The target was the UPF0339 protein YegP: MALGHYEIKKAKNGQYHFNLKASNGEIILSSEMYASKASAENGIASVQSNSPQESQYELKHNTKNEPYFVLKAKNHQVIGVSESYSSPTAAKNGIASVMKNGLSTVIKDLTL

The starting binder was this nanobody (numbered sequentially): EVQLVESGGGLVQAGGSLRLSCVASGITISNQFLAWYRQPPGNERDWVATIDEDKTYYADSVKGRFTVSRDNAKNTLYLQMNSLEPEDTATYYCWDFNNLIWGQGTLVTVSS

Co-folded model of the target and the binder:
């Protein structure tokens, strides 16, 4: 089964962000907004280097008590956020998916 | 029952080499996403290397010293570790991303 890929997009406000997609096309991790494409690309590099590290993930709950996770860089900055999941087990499976797919070197630049 | 069993750990002098094996049963490892992780004493589990078909990925700390490979006929994943340093001391685990299973681990101790 092939790895997924990253997509860089430009938002209406002119800021940039990226998503990591699994091979089935589902978004498994979303970035914050960046002022420049170069910053978004650095964010992708940070996800590529941190995503295989099990210890860089934190399981959290939203205000509806739905589980989700964040991926952090070593300086504790949040570099990616998941969607909400139906259970902690589903969220942990999502973490495993990001640990695998984050290694992808395929980046689709949708700003061009 | 799906199992991953690591072996080949032991005591080795700094600068030495070891080859770790991870034998799979209950699955065929061909075309699986497989990885090595390690847990230094008193520390969190760190990523070492991942193999996907013929493509390999390495943590910066082991690049050029460690090689991940597999032998489909023996259903075995390998980690060749060269130029070992005391900081490589850890319990080494194999991981299968497709089946979401860990091995039991094999201890490597590198003395100065």
């Amino acid at each position: 089964m092939a790895l997924g890929h990253y997509e860089i997009k430009k938002a209406k406000n002119g800021q940039y962000h990226f998503n990591l997609k699994a091979s089935n096309g589902e978004i498994i991790l979303s970035s914050e907004m960046y002022a420049s494409k170069a910053s978004a690309e650095n964010g992708i590099a940070s996800v590529q280097s941190n995503s295989p590290q099990e210890s860089q993930y934190e399981l959290k709950h939203n205000t509806k008590n739905e589980p989700y996770f964040v991926l952090k860089a070593k300086n504790h900055q949040v570099i990616g956020v998941s969607e909400s999941y139906s259970s902690p087990t589903a969220a942990k499976n999502g973490i495993a998916s990001v640990m695998k797919n984050g290694l992808s070197t395929v980046i689709k630049d949708l700003t061009l | 029952e799906v199992q991953l069993v690591e072996s080949g750990g032991g005591l080795v002098q700094a600068g030495g080499s070891l080859r770790l094996s991870c034998v799979a049963s209950g699955i065929t490892i061909s075309n699986q996403f497989l990885a090595w992780y390690r847990q230094p004493p008193g520390n969190e589990r760190d990523w070492v290397a991942t193999i996907d078909e013929d493509k390999t990925y390495y943590a910066d700390s082991v690049k050029g010293r460690f090689t991940v490979s597999r032998d489909n006929a023996k259903n075995t994943l390998y980690l060749q570790m060269n130029s070992l340093e005391p900081e490589d001391t850890a319990t080494y685990y194999c991981w299968d991303f497709n089946n979401l299973i860990w091995g039991q681990g094999t201890l490597v101790t590198v003395s100065s």

All structures and binding outcomes described here were computed rather than measured.

The first variant changed the binder's Phe33 to Lys, Thr50 to Ser, Lys55 to His and Phe97 to Met. Phe33 had rested against the target's Met1, Leu3 and Lys100, Thr50 against its Leu103, and Phe97 against its Met99 and Lys100; Lys55 had no regular partner. The variant ranked far lower than the start and could not be placed reliably. Losing two aromatic rings and putting a positive charge near target Lys100 may both have hurt.

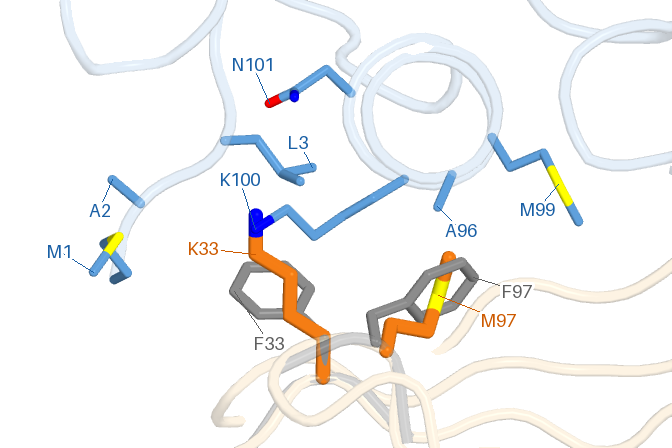
Phe97 to Met and Phe33 to Lys, overlaid on the earlier pose near target Met99 and Lys100, with old side chains gray, new ones orange and target residues blue. Only one of the repeated predictions is pictured each time, with dashes for its possible hydrogen bonds; the text goes by what most predictions agree on, which may be fewer bonds.

The second variant took the starting binder's Asn31 to Arg, Phe33 to Pro, Tyr57 to Asn and Leu100 to Met. Besides Phe33's contacts, Tyr57 had leaned on target Leu103, while Asn31 had grazed target Met1, and Leu100 the target's Asn93 and Ala96. Predicted affinity was much lower. No dependable pose emerged, perhaps because proline strained CDR1 or too much nonpolar contact disappeared.

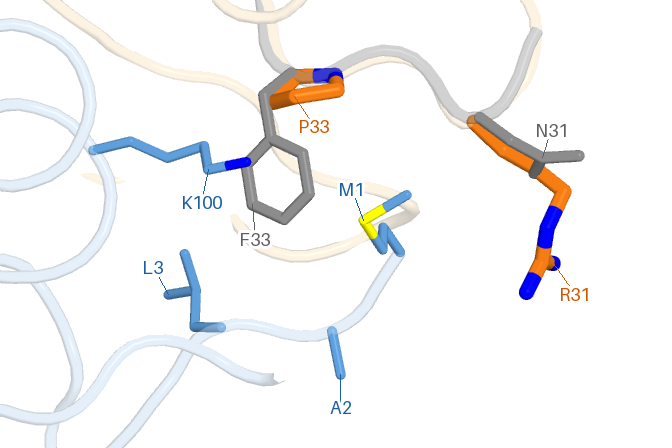
Phe33 to Pro and Asn31 to Arg, overlaid on the earlier pose near target Met1, Leu3 and Lys100.

Next came Phe33 to Trp, Tyr57 to Gln, Phe97 to Tyr and Leu100 to Met, altering the binder's three rings that together covered target Met1, Leu3, Met99, Lys100 and Leu103. This variant badly underperformed the start in silico. Its binding mode was uncertain; tryptophan may have crowded the site, but no single mutation could be blamed.

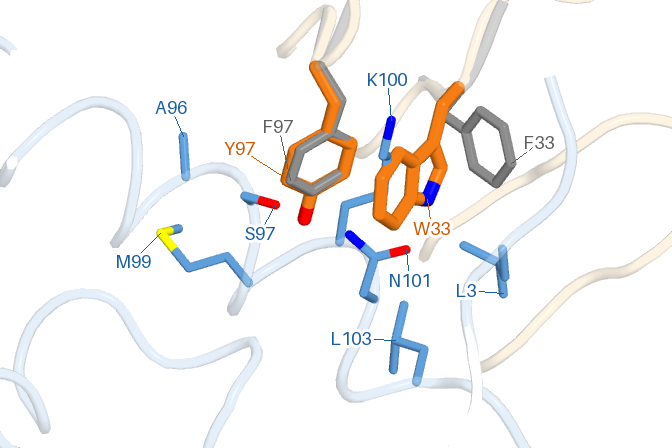
Phe33 to Trp and Phe97 to Tyr, overlaid on the earlier pose near target Leu3, Met99 and Lys100.

The same three rings were changed by Phe33 to Ala, Tyr57 to Phe and Phe97 to Tyr, along with Gln32 to His at a binder position without lasting target contact. This variant was predicted to bind better and became the best design so far. Ala33 kept only the contact with target Lys100, Phe57 reached target Leu3 as well as Leu103, and Tyr97 retained its predecessor's partners. His32 stayed unengaged, while binder Glu53 gained contact with target Met1. A smaller residue 33 may have let CDR2 settle closer, though the mutations were not tested separately.

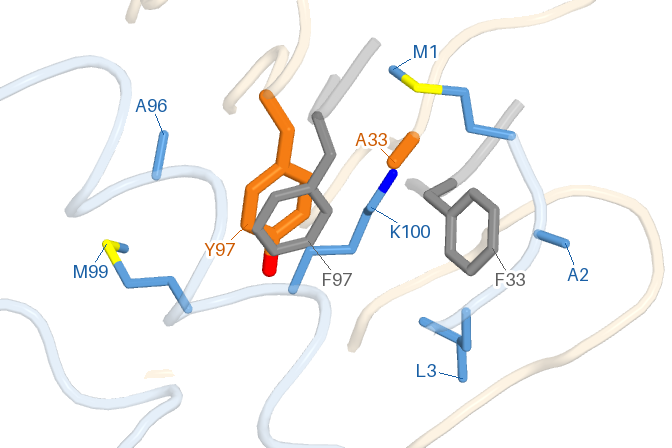
Phe97 to Tyr and Phe33 to Ala beside target Met1, Leu3, Met99 and Lys100.

With those four mutations carried forward, the next variant changed only binder Asp52 to Glu. The aspartate had brushed the target's Met1, Ala2, Leu3 and Lys100. The mutation was predicted to be very harmful. The binder shifted, with Glu52 lying against target Pro88 and Thr89 and hydrogen bonding to the latter, and binder Glu44 no longer packed against target Ser55. Since the charge was unchanged, the extra methylene probably did not fit the original site.

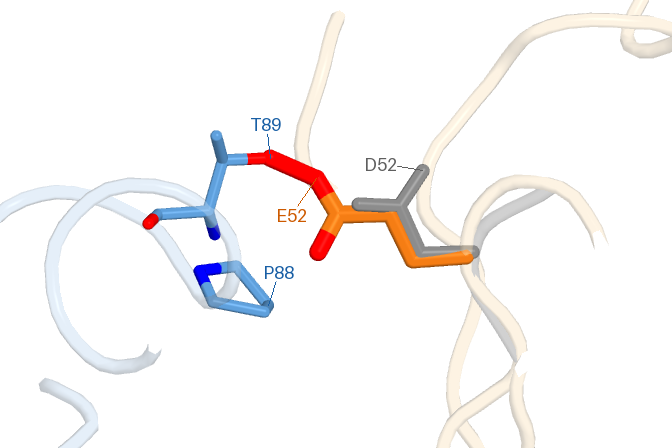
Asp52 to Glu near target Pro88 and Thr89, with the earlier binder overlaid on the new pose.

Binder Asp52 to Leu was then paired with Tyr97 to Leu, replacing the ring that lay on target Met99 and Lys100. The pair ranked far below the best design so far. Leu52 met target Leu3, and Leu97 kept only target Lys100. Binder Trp95 picked up target Met99, but other binder residues lost contacts with target Met1, Leu3 and Asn93. Leucines could plausibly replace neither an acid near a lysine nor a broad ring.

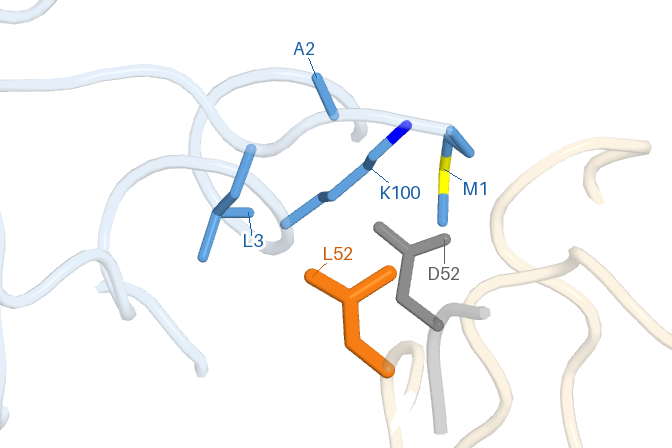
Asp52 to Leu among target Met1, Ala2, Leu3 and Lys100.

Another variant combined Asp52 to Thr with Tyr97 to Leu, again changing two binder residues that had touched target Lys100. It was predicted to bind much worse, and no clear pose was found. Keeping residue 52 short and polar apparently was not enough with both charge and ring gone.

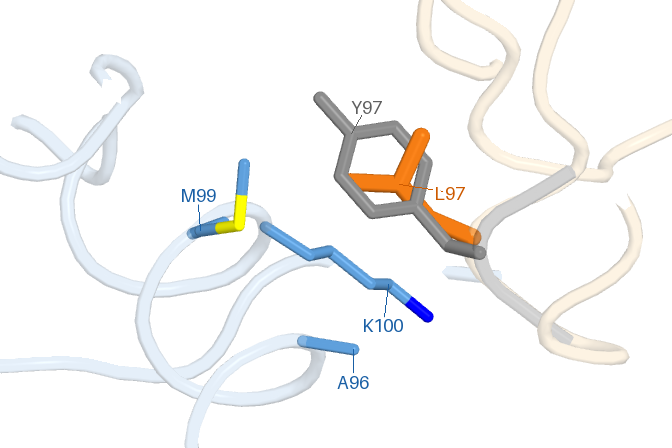
Tyr97 to Leu beside target Ala96, Met99 and Lys100.

Binder Asp52 to Gln came with Phe57 to Leu, altering the acid beside the target's N-terminus and the ring on its Leu3 and Leu103. Predicted affinity fell sharply, and the complex was poorly defined. Tyr97 was intact here, so suspicion again fell on the loss of Asp52, although Leu57 could have contributed.

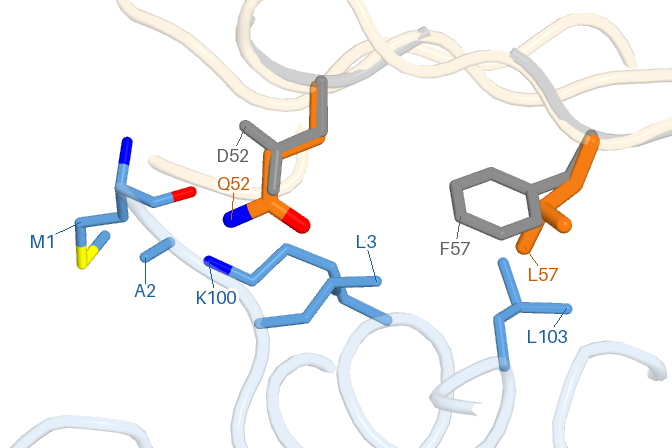
Asp52 to Gln and Phe57 to Leu, overlaid on the earlier pose near target Leu3, Lys100 and Leu103.

The single mutation Leu100 to Gly removed a binder CDR3 side chain that now rested on target Asn93. This variant underperformed the best design so far in silico. Gly100 made no lasting contact, and binder Glu53 lost target Met1, although binder Asn31 gained a backbone hydrogen bond to it. The leucine probably supplied useful packing against the helix, and glycine may also have loosened the loop.

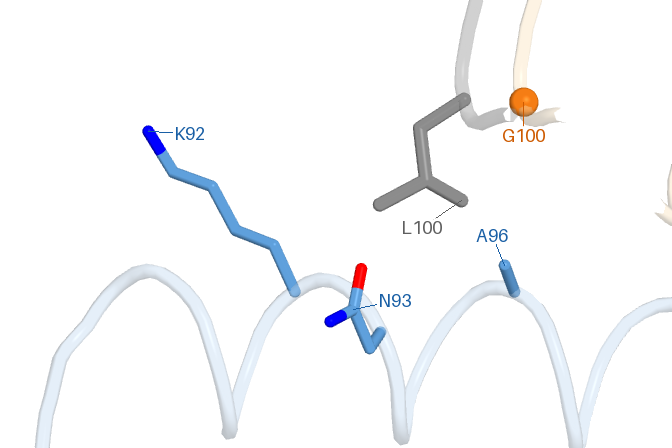
Leu100 to Gly beside target Lys92, Asn93 and Ala96.

Also in the binder's CDR3, Tyr97 to Trp and Asn98 to Ser were tried together. Tyr97 had covered target Met99 and Lys100, and Asn98 had touched target Met1. The variant ranked much lower. Trp97 added target Ala96 to its contacts, but Ser98 had no steady partner, and packing elsewhere against target Met1, Ser55 and Asn93 was lost. The larger ring may have gained local contact at the expense of overall fit, or Asn98 may have mattered in itself.

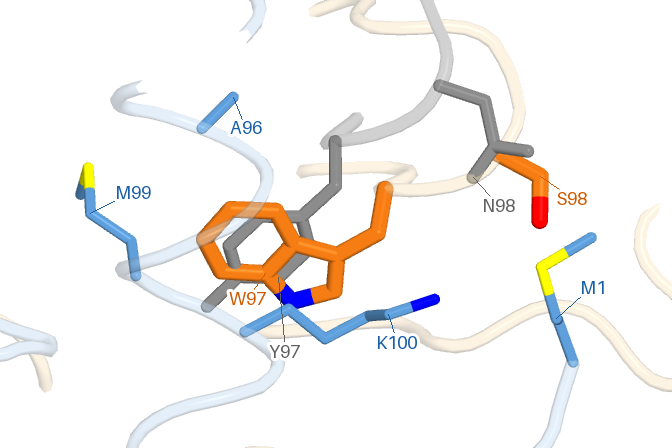
Tyr97 to Trp and Asn98 to Ser beside target Met1, Ala96, Met99 and Lys100.

The following variant changed binder Asn31 to Glu, Ala33 to Lys, Phe57 to Met and Tyr97 to Leu. Asn31 had skimmed target Met1, and the other three had covered target Leu3, Met99, Lys100 and Leu103. The combination was predicted to be very harmful and gave no trustworthy pose. As in the first variant, repulsion between binder Lys33 and target Lys100 was one possible cause.

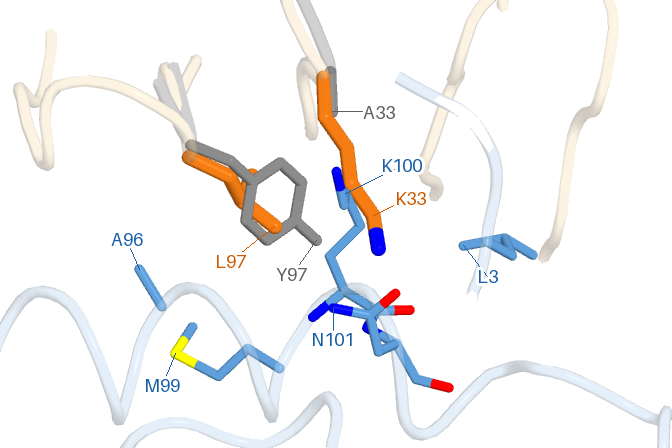
Tyr97 to Leu and Ala33 to Lys, overlaid on the earlier pose near target Leu3, Met99 and Lys100.

Then came binder Ala33 to Val, Thr50 to Asn, Trp95 to Phe and Leu100 to Ile. On the target, the old residues had respectively touched Lys100, Leu103, Ala96 and Met99 (both lightly), and Asn93. Predicted affinity was far lower. There was no reliable pose to explain why, though branching near the backbone in valine and isoleucine might have disturbed a close fit.

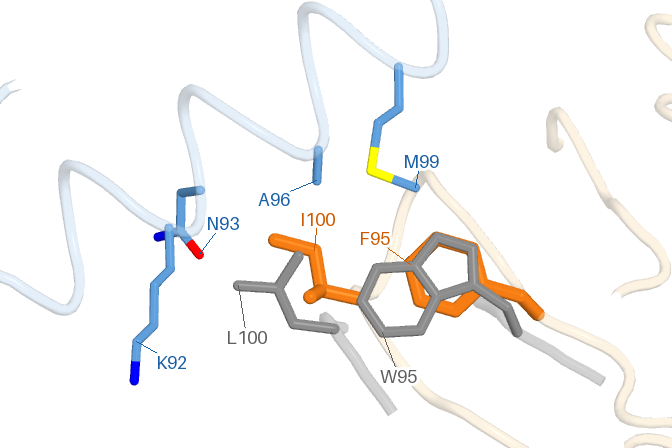
Leu100 to Ile and Trp95 to Phe beside target Lys92, Asn93, Ala96 and Met99.

Another set took binder Lys55 to Arg, Phe57 to Gly, Tyr97 to Leu and Leu100 to Pro. Lys55 had lacked a steady partner, whereas the others had spanned target Leu3 and the helix from Asn93 to Leu103. The variant heavily underperformed in silico, with no well-defined placement. Glycine and proline may have disrupted two loops while removing their packing.

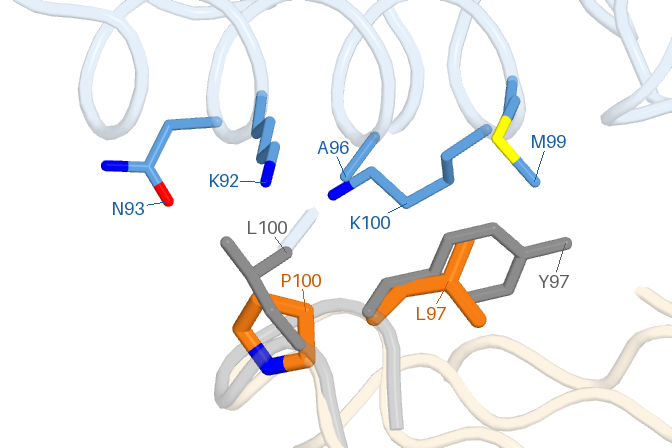
Tyr97 to Leu and Leu100 to Pro, overlaid on the earlier pose near target Asn93, Met99 and Lys100.

Leu34 to Phe and Lys55 to Glu changed two binder residues that had no consistent target contact. This variant ranked higher and became the best design so far. Phe34 stayed off the target and Glu55 only grazed its Leu3. However, binder Asp52 formed a salt bridge with target Lys100 and binder Leu100 reached target Lys92, while binder Tyr37 lost contact with target Met99. A more negative CDR2 may have suited the target's lysine, or Phe34 may have adjusted the loops from within.

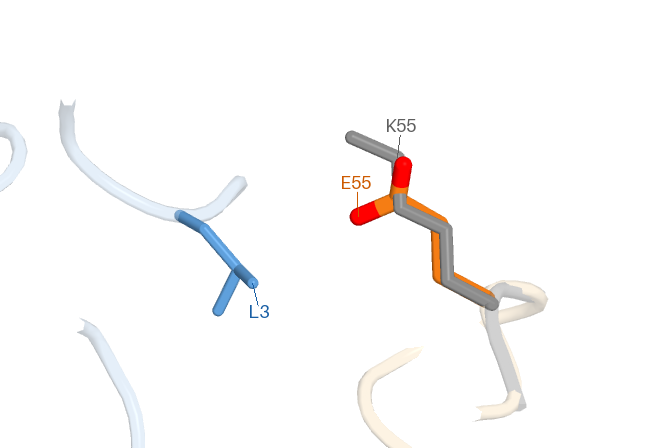
Lys55 to Glu beside target Leu3.

On that new background, a variant changed binder Glu55 to Tyr, Phe57 to Tyr, Tyr97 to Leu and Leu100 to Phe. The first two had bordered target Leu3, and the others had lain along target Lys92, Asn93, Met99 and Lys100. It was predicted to bind far worse. Tyr55 made no steady contact, Tyr57 kept target Leu3 and Leu103, and Phe100 traded target Asn93 for Ala96. Leu97 again ceded target Met99 to binder Trp95, and binder Arg45 lost its salt bridge to target Glu54. Every variant with Leu97 ranked far lower, suggesting that the ring mattered, although that mutation was never tested alone.

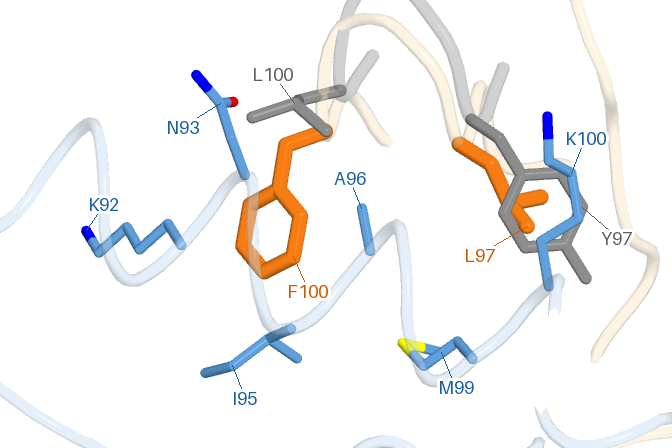
Leu100 to Phe and Tyr97 to Leu beside target Lys92, Ala96, Met99 and Lys100.

Binder Phe57 to Val, tried alone, shortened the side chain lying on target Leu3 and Leu103. It outperformed the best design so far in silico and was kept. Val57 only brushed those leucines, but binder Glu55 hydrogen bonded to the backbone of target Leu3, binder Asp52 packed against target Lys100, and binder Glu44 formed a salt bridge with target Lys74. The binder lost Arg45's salt bridge to target Glu54 and Asp46's hydrogen bond to target Gln53. The smaller side chain probably let the CDR2 acids seat more closely.

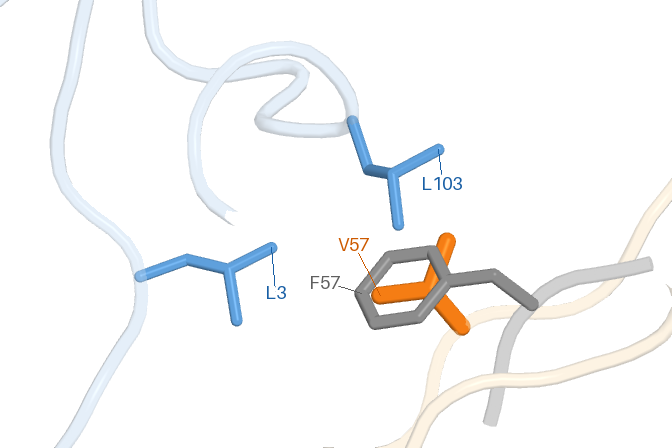
Phe57 to Val beside target Leu3 and Leu103.

That variant was the best overall, ranking far above the start with a confidently predicted interface. It carried Gln32 to His, Phe33 to Ala, Leu34 to Phe, Lys55 to Glu, Tyr57 to Val and Phe97 to Tyr: EVQLVESGGGLVQAGGSLRLSCVASGITISNHAFAWYRQPPGNERDWVATIDEDETVYADSVKGRFTVSRDNAKNTLYLQMNSLEPEDTATYYCWDYNNLIWGQGTLVTVSS

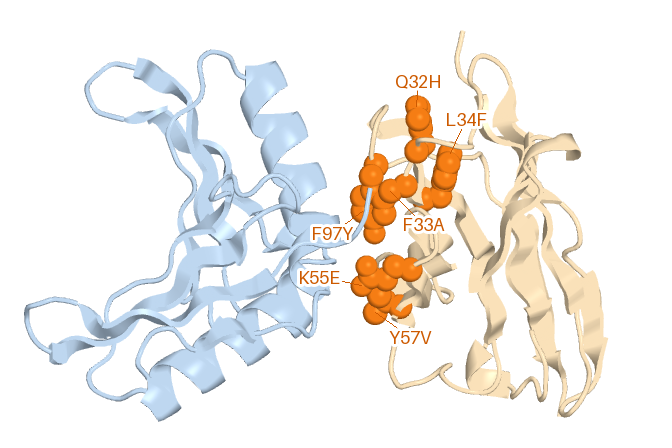
The whole final complex, with the target pale blue, the binder pale orange and side chains that differ from the start as orange spheres.

The predictions favored an acidic CDR2 against the target's N-terminus: a short Asp52 paired with target Lys100, and Glu53 and Glu55 hydrogen bonded to the backbone of target Met1 and Leu3. Along the target's helix, they favored an aromatic Tyr97 on its Met99 and Lys100, an aliphatic Leu100 on its Lys92, and Thr50 and Trp47 on its Leu103. The binder's unchanged framework completed the interface, with Tyr37, Arg45 and Trp47 holding target Pro52 and Gln53, and Glu44 reaching target Ser55 and Lys74.

They also favored small nonpolar side chains at binder positions 33 and 57, even at the cost of direct contact, though only Val57 was tested alone. The clearest things to avoid in the binder were lengthening Asp52 to Glu and trimming Leu100 to Gly. Leucine or tryptophan at 97, lysine at 33, neutral residues at 52 and prolines in the contacting loops were also disfavored, but only on the evidence of combined mutations.